User: The target is a bacterial toxin of the death-on-curing family, from a type II toxin-antitoxin system. How does the starting nanobody sit on it?

Target: MTEQKEPAWIKKKLAVAIHHELLERHGGARGLRDEKLLESALARPQNLYAYAKPDLCDMAGAYAAGIIRNHPFADGNKRTGFVVAAVFLDSNGVELTATEEEVVAMTQAFAAGDVEESGYTQWLKDKTRPLAPADTPLPKPHQGSAKKKASPRPRRKR

Starting nanobody: AVQLQASGGGFVQPGGSLRLSCAASGFSVGDYSMGWFRQAPGKEREFVSYIRSYDGSTYYADSVKGRFTISRDNSKNTVYLQMNSLRAEDTATYYCAKLSSFIPPLLEGLIRYWGQGTQVTVSS

Here is the predicted structure of the unmutated complex.
């Protein structure tokens, strides 16, 4: 018996924030060229979830493909499309294991039409794994003395 | 499991220097981008620096550029923050973090793996 949990979705505000951060770092014209094209791109994974049985990588591929094909931003649509997909996976407990070189090659091949969306999605499936648990236990008070008495401020010199 | 242990904080006079260390376990620091963040009392946590896994390139907040240097030593699985020309406004708890290679580090709400903090106090 398989229980399917609705994923955490990428909202328009977050997609725009990702775009702005990437363009500030890499250069190019910032800005949303067409808000409705972005909304359409971001709806694709939710439509897939509503009418099919997608896994997380299917939906991540739909995010990337929607943004890359629809060109909702003035610049940086390839990079933004990929990073939105990566953030979606990460938000849902999955990390990409691909190298940056692989990412550039596959995303460029997809944008050029040399790789179809199904091929891009299969590559995501091949290059993902579950996120490792964050096992950094906070010190318990009696184990680590979390409330140490104030120490005298050390002087740089005596 | 992923663990990060920041250390090397302390008291220092303005103009002084400290080197922070972040020892990692459960992953190789060479395989992931790594970052430093800080939080002063009553303020929001802010980005300080990161080093990319891919090419080792480094990035700094404007407030620390030219004074702080991030580096890593893969053989010790440790990331460092060399802090020079320290100022009172550098007083904060400093945290290291394991970043995703692809997620912008200034979107701090998306970061899952944080070390415990180490206190840096810059005072006369």
């Amino acid at each position: 018996m398989t229980e399917q949990k609705e994923p955490a979705w990428i909202k328009k505000k977050l997609a725009v924030a990702i775009h702005h951060e990437l363009l500030e770092r890499h250069g190019g014209a910032r800005g949303l060229r067409d808000e409705k094209l972005l909304e359409s791109a971001l709806a694709r994974p939710q439509n897939l979830y509503a009418y099919a049985k997608p896994d997380l990588c299917d939906m991540a591929g739909a995010y990337a493909a929607g943004i890359i094909r629809n060109h909702p931003f003035a610049d940086g649509n390839k990079r933004t499309g990929f990073v939105v997909a990566a953030v979606f996976l990460d938000s849902n407990g999955v990390e990409l294991t691909a190298t940056e070189e692989e990412v550039v090659a596959m995303t460029q091949a997809f944008a050029a039409g040399d790789v179809e969306e199904s091929g891009y999605t299969q590559w995501l499936k091949d290059k993902t794994r579950p996120l490792a648990p964050a096992d950094t236990p906070l010190p318990k008070p009696h184990q680590g003395s979390a409330k140490k008495k104030a120490s005298p401020r050390p002087r740089r010199k005596r | 499991a992923v663990q990060l242990q920041a250390s090397g904080g302390g008291f220092v006079q303005p103009g002084g220097s400290l080197r922070l260390s972040c020892a990692a376990s459960g992953f190789s620091v060479g395989d992931y981008s790594m970052g430093w963040f800080r939080q002063a009392p009553g303020k929001e946590r802010e980005f300080v620096s990161y080093i990319r896994s891919y090419d080792g390139s480094t990035y700094y907040a404007d407030s620390v550029k030219g004074r702080f240097t991030i580096s890593r030593d893969n053989s010790k699985n440790t990331v460092y923050l060399q802090m020079n020309s320290l100022r009172a406004e550098d007083t904060a708890t400093y945290y290291c973090a394991k970043l995703s290679s692809f997620i912008p580090p200034l979107l701090e709400g998306l970061i899952r793996y944080w070390g415990q903090g180490t206190q840096v106090t810059v005072s006369s």

Expert: Mostly through CDR3. The structures and binding effects here are all computed, not measured. Numbering runs sequentially along each chain and follows no antibody scheme.

The binder's Phe102 rests among the target's Phe82, Leu96, Glu100 and Val103, while its Ile103, Pro104, Leu106, Leu107 and Leu110 cover target helices bearing Ile18, Glu21, Val83 and Val87. Binder Arg52 and Arg112 form salt bridges with target Glu100 and Asp90, respectively. Binder Tyr32 hydrogen-bonds to target Glu95 and Arg129, and binder Tyr113 and Val2 to the target backbone at Ala132 and Pro133.

User: What does the binder substitution E108I do?

Expert: Glu108, in CDR3, has no lasting contact with the target. The variant is predicted to bind better and becomes the parent sequence, on which further steps build. The pose shifts, and Ile108 only grazes target Gly144 and Ser145, so the gain may owe more to removing a charge than to new packing.

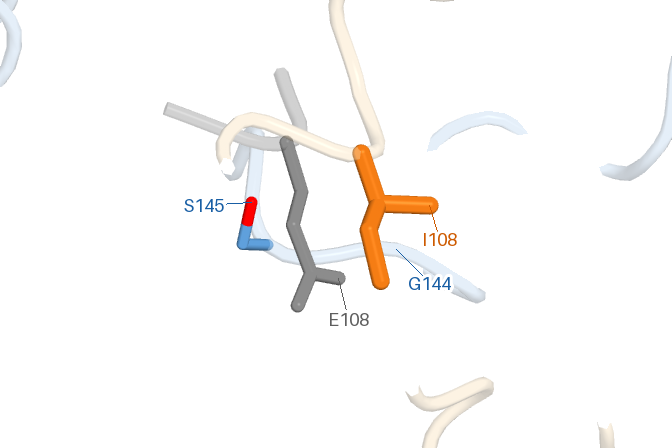
E108I near target Gly144 and Ser145, with the old side chain in gray, the new one in orange and target residues in blue. In every panel, a dashed line is a polar contact in that particular model; the text follows the consensus of the predictions, so the two can differ.

User: And L106V, in the same loop?

Expert: Leu106 lies against target Glu21. Valine is computed to be unfavorable, so leucine stays. Val106 still meets Glu21, but the binder moves and its Leu110 leaves target Leu14, suggesting that the cost arises elsewhere in the loop.

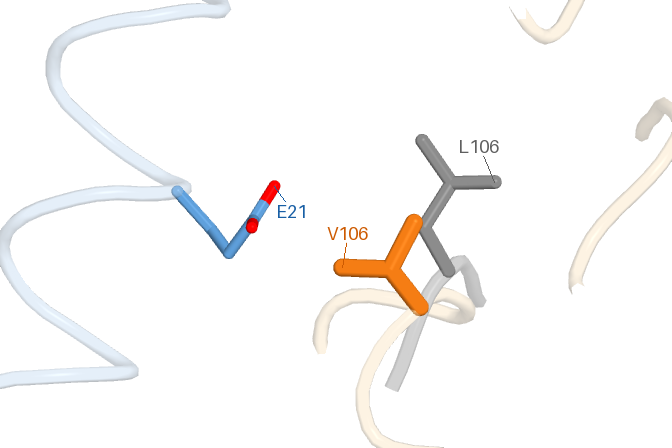
L106V beside target Glu21.

User: How does L106I/L107F/I108P fare?

Expert: Leu106 and Leu107 rest on target Glu21 and Ile18, and Ile108 skims target Gly144 and Ser145. This variant is a far poorer predicted binder and is dropped. In an altered pose, Ile106 keeps Glu21, Phe107 covers target Ala17 and Ile18, and Pro108 has no stable partner. A bulkier ring or a restricted backbone could distort the loop, but the effects cannot be separated.

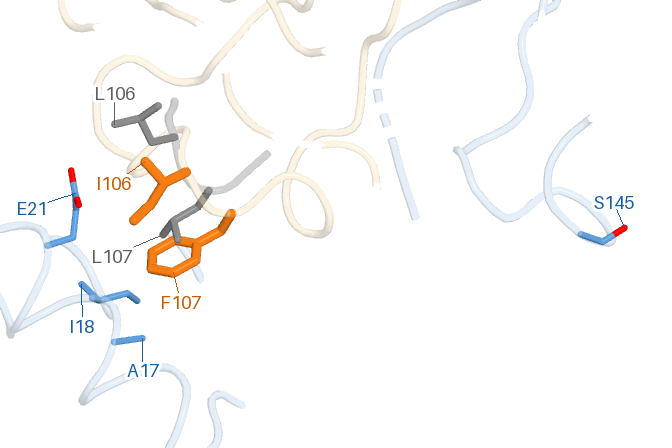
L107F and L106I with target Ala17, Ile18, Glu21 and Ser145.

User: What about G109P?

Expert: Gly109 of CDR3 brushes target Gly144, Ser145 and Ala146. Predicted affinity is essentially unchanged, and the parent sequence keeps glycine. Pro109 makes no persistent contact, so those light touches probably matter little.

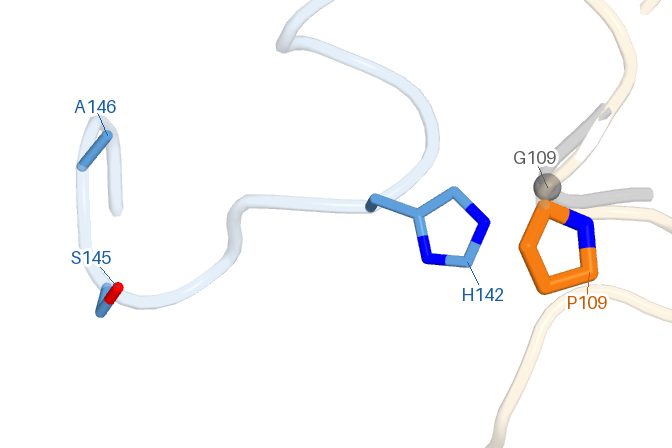
G109P near target His142, Ser145 and Ala146.

User: What happens with Y54F/R112L/Y113F?

Expert: Tyr54 in CDR2 leans on target Glu100. In CDR3, Arg112 and Tyr113 hydrogen-bond to the target backbone at Asp90 and Ala132, and both touch target Leu131. The combination is expected to reduce affinity sharply and is not kept. No reliable placement emerges for it. Each substitution removes a hydrogen-bonding group, which may matter, but none can be blamed individually.

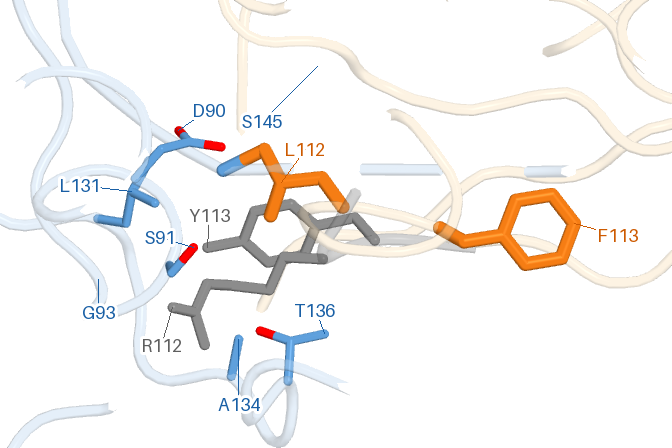
R112L and Y113F with target residues including Asp90, Leu131 and Ala134.

User: And I108R?

Expert: Ile108 has only glancing contact with target Gly144 and Ser145. With arginine, the nanobody is expected to be a much weaker binder, so isoleucine remains. The pose is too uncertain to interpret. Since both glutamate and arginine trail isoleucine, this position may disfavor charge of either sign.

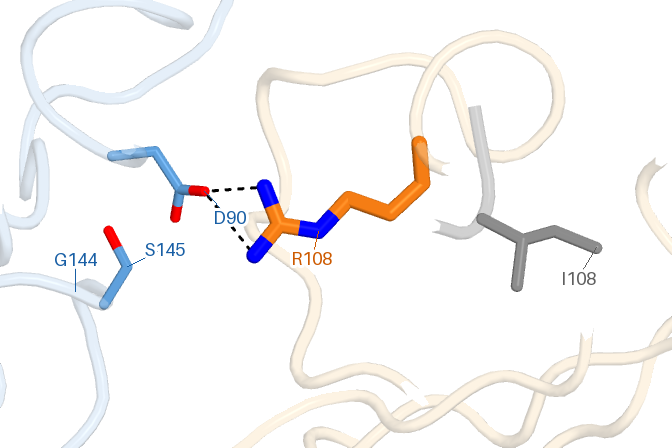
I108R with target Asp90, Gly144 and Ser145.

User: The next step is F102M/L110F/R112E. What does it change?

Expert: Phe102 occupies the largely hydrophobic patch around target Phe82, Leu110 touches target Leu14 and Val87, and Arg112 bonds to the backbone of target Asp90. The set is computed to be highly unfavorable and is discarded. It has no dependable pose to explain this. Losing the aromatic ring, crowding the helices and placing an acid beside Asp90 are all plausible causes.

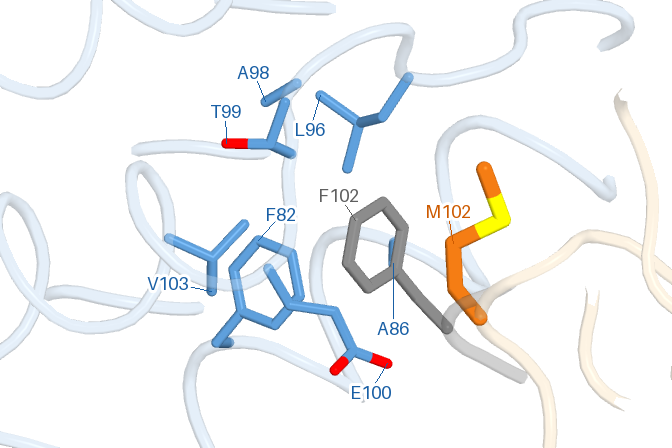
F102M, with the variant laid onto the earlier design's pose, among target residues including Phe82, Leu96, Glu100 and Val103.

User: What does Y54G do?

Expert: It removes the CDR2 ring that lies on target Glu100. This is expected to enhance affinity, and the variant becomes the parent sequence. Gly54 has no regular target partner, so the contacts do not explain the gain. Perhaps a smaller, more flexible residue lets CDR2 settle more easily.

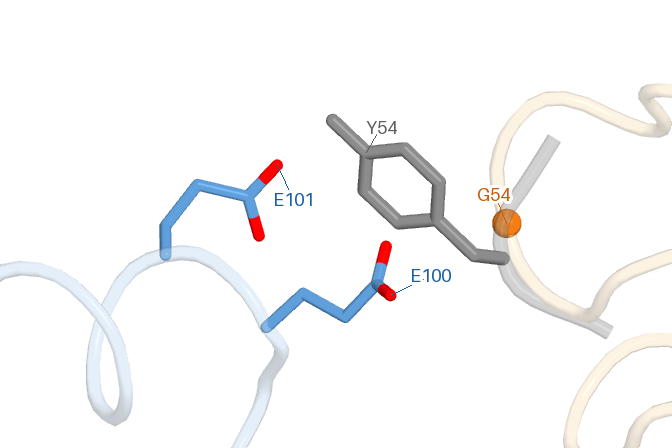
Y54G near target Glu100 and Glu101.

User: How about Y113L?

Expert: Tyr113 lies along Leu131, Ala132 and Ala134 of a target loop and hydrogen-bonds to the Ala132 backbone. The leucine variant is predicted to bind far worse, so tyrosine stays. Leu113 only just reaches Ala134. As the pose changes, binder Val2 loses its backbone bond to target Pro133, and binder Arg112 loses the salt bridge to target Asp90 that it has in the parent sequence. The tyrosine seems to brace this whole edge of the interface.

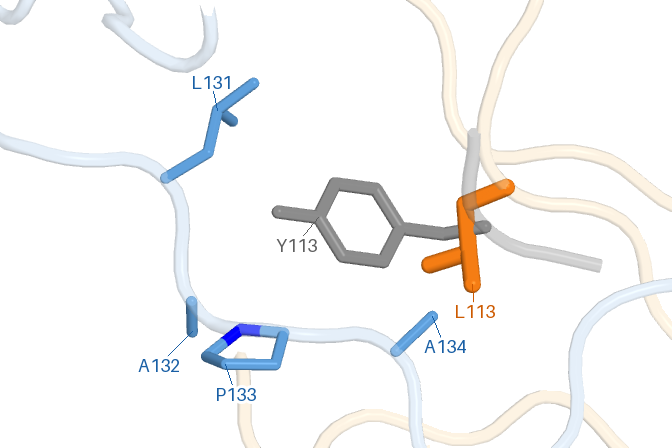
Y113L against target Leu131, Ala132, Pro133 and Ala134.

User: And R52W, in CDR2?

Expert: Arg52 forms a salt bridge with target Glu100. Tryptophan gives a poorer predicted binder and is not carried forward. Its ring rests against Glu100 in a shifted pose, but neutral bulk probably cannot replace a complementary charge.

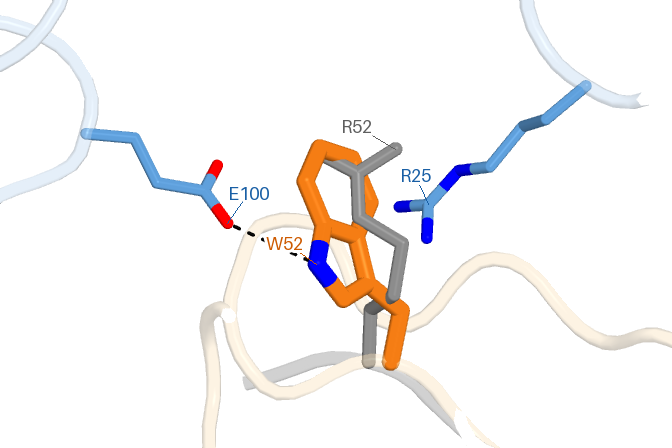
R52W with target Arg25 and Glu100.

User: What comes of L106T/G109Y/R112H?

Expert: Leu106 sits on target Glu21, and Gly109 now skims target Pro141 and His142. Arg112 engages both the charge and the backbone of target Asp90 and touches target Leu131 and Leu138. The variant is expected to be a stronger binder and takes over as the parent sequence.

Thr106 hydrogen-bonds to Glu21, Tyr109 lies against target Leu14 and Gln143, and His112 hydrogen-bonds to the side chain and backbone of Asp90 while staying on Leu131. The pose adjusts, and binder Pro104 leaves target Val83. Threonine offers the acid a hydroxyl that the similarly shaped valine lacks, which may help, although the credit belongs to the substitutions as a group.

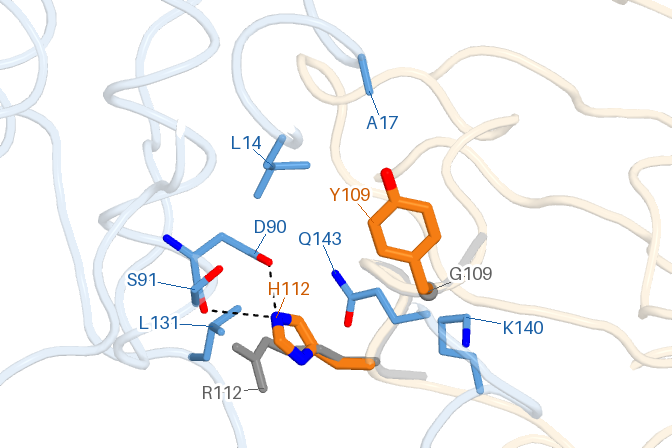
R112H and G109Y with target residues including Leu14, Asp90, Leu131 and Gln143.

User: What is the effect of P105E?

Expert: Pro105, in CDR3, lightly touches target Arg25. Glutamate is computed to be strongly unfavorable, and proline is retained. An acid might seem suited to Arg25, but the variant cannot be placed with any certainty. Proline may matter more for loop shape than for contact.

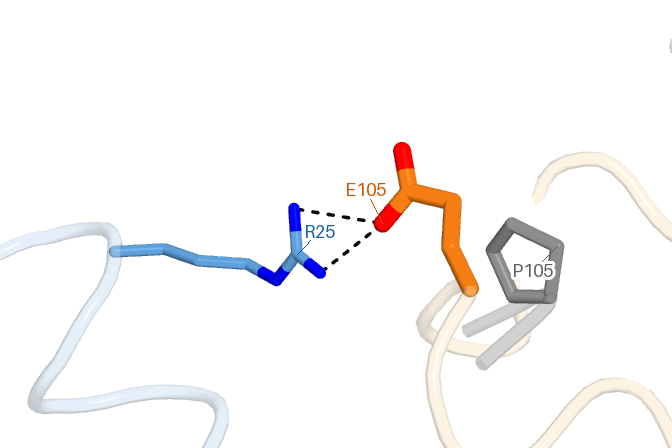
P105E near target Arg25.

User: And Y50W/P105V/Y113F?

Expert: Tyr50 of CDR2 hydrogen-bonds to target Arg25, which Pro105 grazes, and Tyr113 holds the target loop around Ala132. This variant is predicted to bind much worse and is set aside. The binder shifts, Trp50 and Val105 find no lasting partners, Phe113 merely brushes target Leu138, and binder Pro104 comes off target Leu22. Lost tyrosine hydroxyls and a looser CDR3 could each contribute.

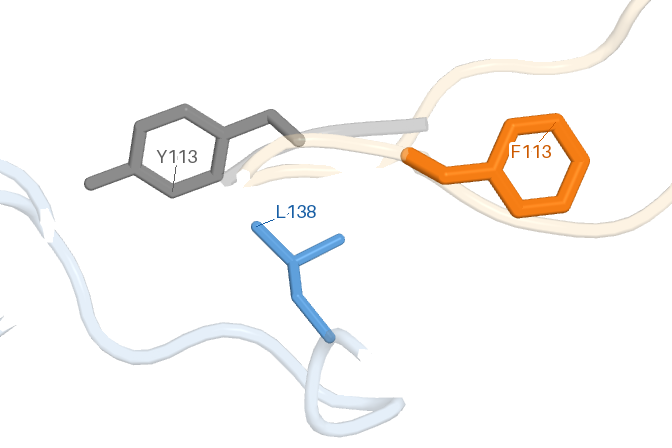
Y113F near target Leu138, with the old binder laid onto the new pose.

User: How does P104V compare with the parent sequence?

Expert: Pro104 nestles against Glu21 and Leu22 on a target helix. Valine is expected to reduce affinity greatly, so proline stays. There is no trustworthy pose to inspect. As valine is also small and nonpolar, proline's constraint on the backbone is probably what counts.

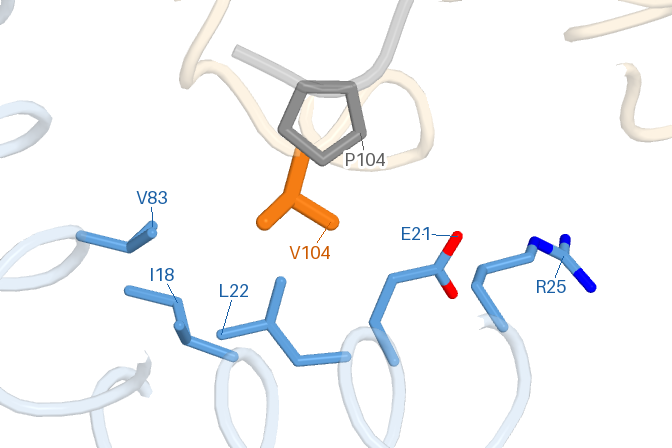
P104V with target Ile18, Glu21, Leu22, Arg25 and Val83.

User: What about Y32F, in CDR1?

Expert: Tyr32 hydrogen-bonds to Glu95 and Arg129 on the target's strands. The phenylalanine variant is a much poorer predicted binder and is not adopted. Its ring makes only faint contact with either residue. The hydroxyl is the sole difference, so its ability to both donate and accept hydrogen bonds likely suits this oppositely charged pair.

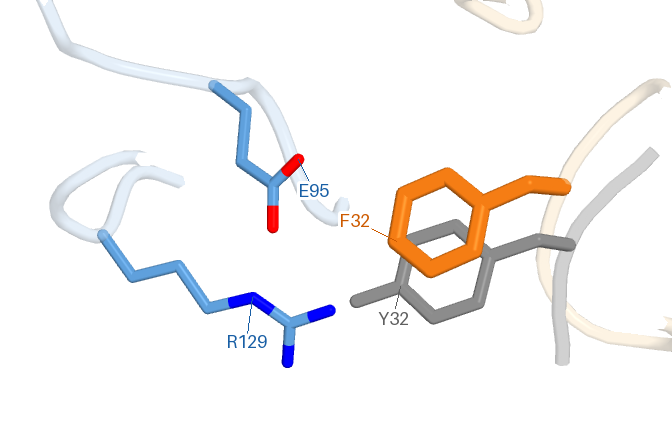
Y32F beside target Glu95 and Arg129.

User: And L107Q?

Expert: Leu107 presses against target Ile18 and Glu21. With glutamine, the nanobody is expected to be a far weaker binder, and the parent sequence stands. Gln107 only skims target Leu14, Ala17 and Glu21, and the pose moves so that binder Pro104 trades target Leu22 for Val83. A polar amide is probably a poor cover for the hydrophobic Ile18.

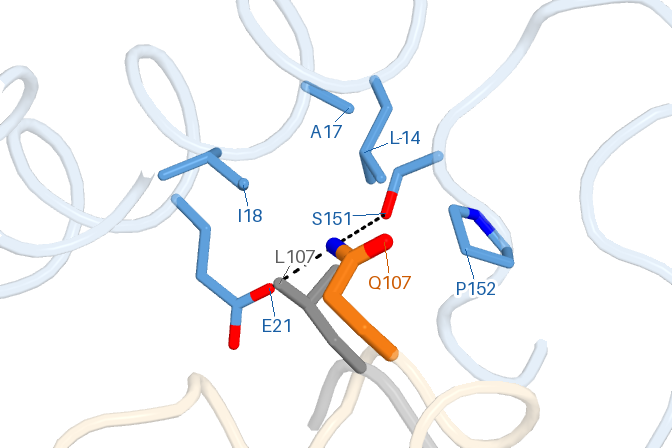
L107Q with target residues including Leu14, Ala17, Ile18 and Glu21.

User: Which design is best overall?

Expert: The one carrying Y54G/L106T/E108I/G109Y/R112H. It is predicted to bind far better than the start, and its interface is modelled with confidence.

Final nanobody: AVQLQASGGGFVQPGGSLRLSCAASGFSVGDYSMGWFRQAPGKEREFVSYIRSGDGSTYYADSVKGRFTISRDNSKNTVYLQMNSLRAEDTATYYCAKLSSFIPPTLIYLIHYWGQGTQVTVSS

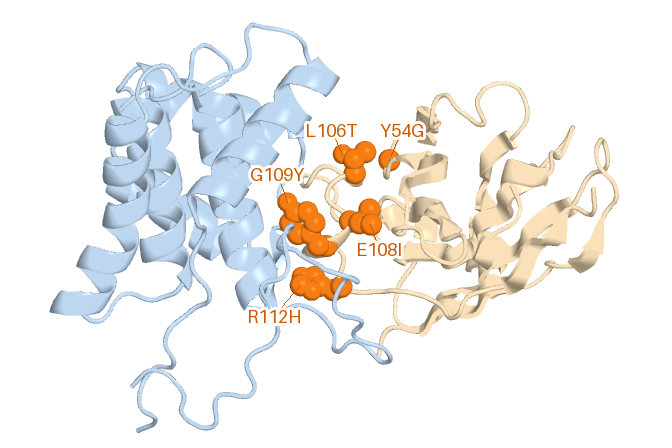
The whole final complex, with the target in pale blue, the binder in pale orange and side chains that differ from the start as orange spheres.

User: What does this target want from a binder?

Expert: The predictions favor a hydrophobic CDR3 core: Phe102 in the patch around target Phe82, Ile103 and Leu110 on target Val87, and Leu107 on target Ile18, with Pro104 and Pro105 probably setting the loop's shape. The case for Phe102, Ile103 and Leu110 rests mainly on their contacts.

Around that core they favor matched polar groups: Tyr32 for target Glu95 and Arg129, Tyr50 for target Arg25, a positive Arg52 for target Glu100, and Tyr113 for the target loop at Ala132. The binder's Thr106, Tyr109 and His112 are favored as a set, facing target Glu21, Leu14 and Asp90, respectively. Glycine at binder position 54 and isoleucine at 108 are preferred despite making little contact.

On the binder, the predictions argue against charge at 108, valine at 106, a polar side chain at 107, replacing either CDR3 proline, and giving up the hydrogen bonds of Tyr32 and Tyr113 or the salt bridge of Arg52.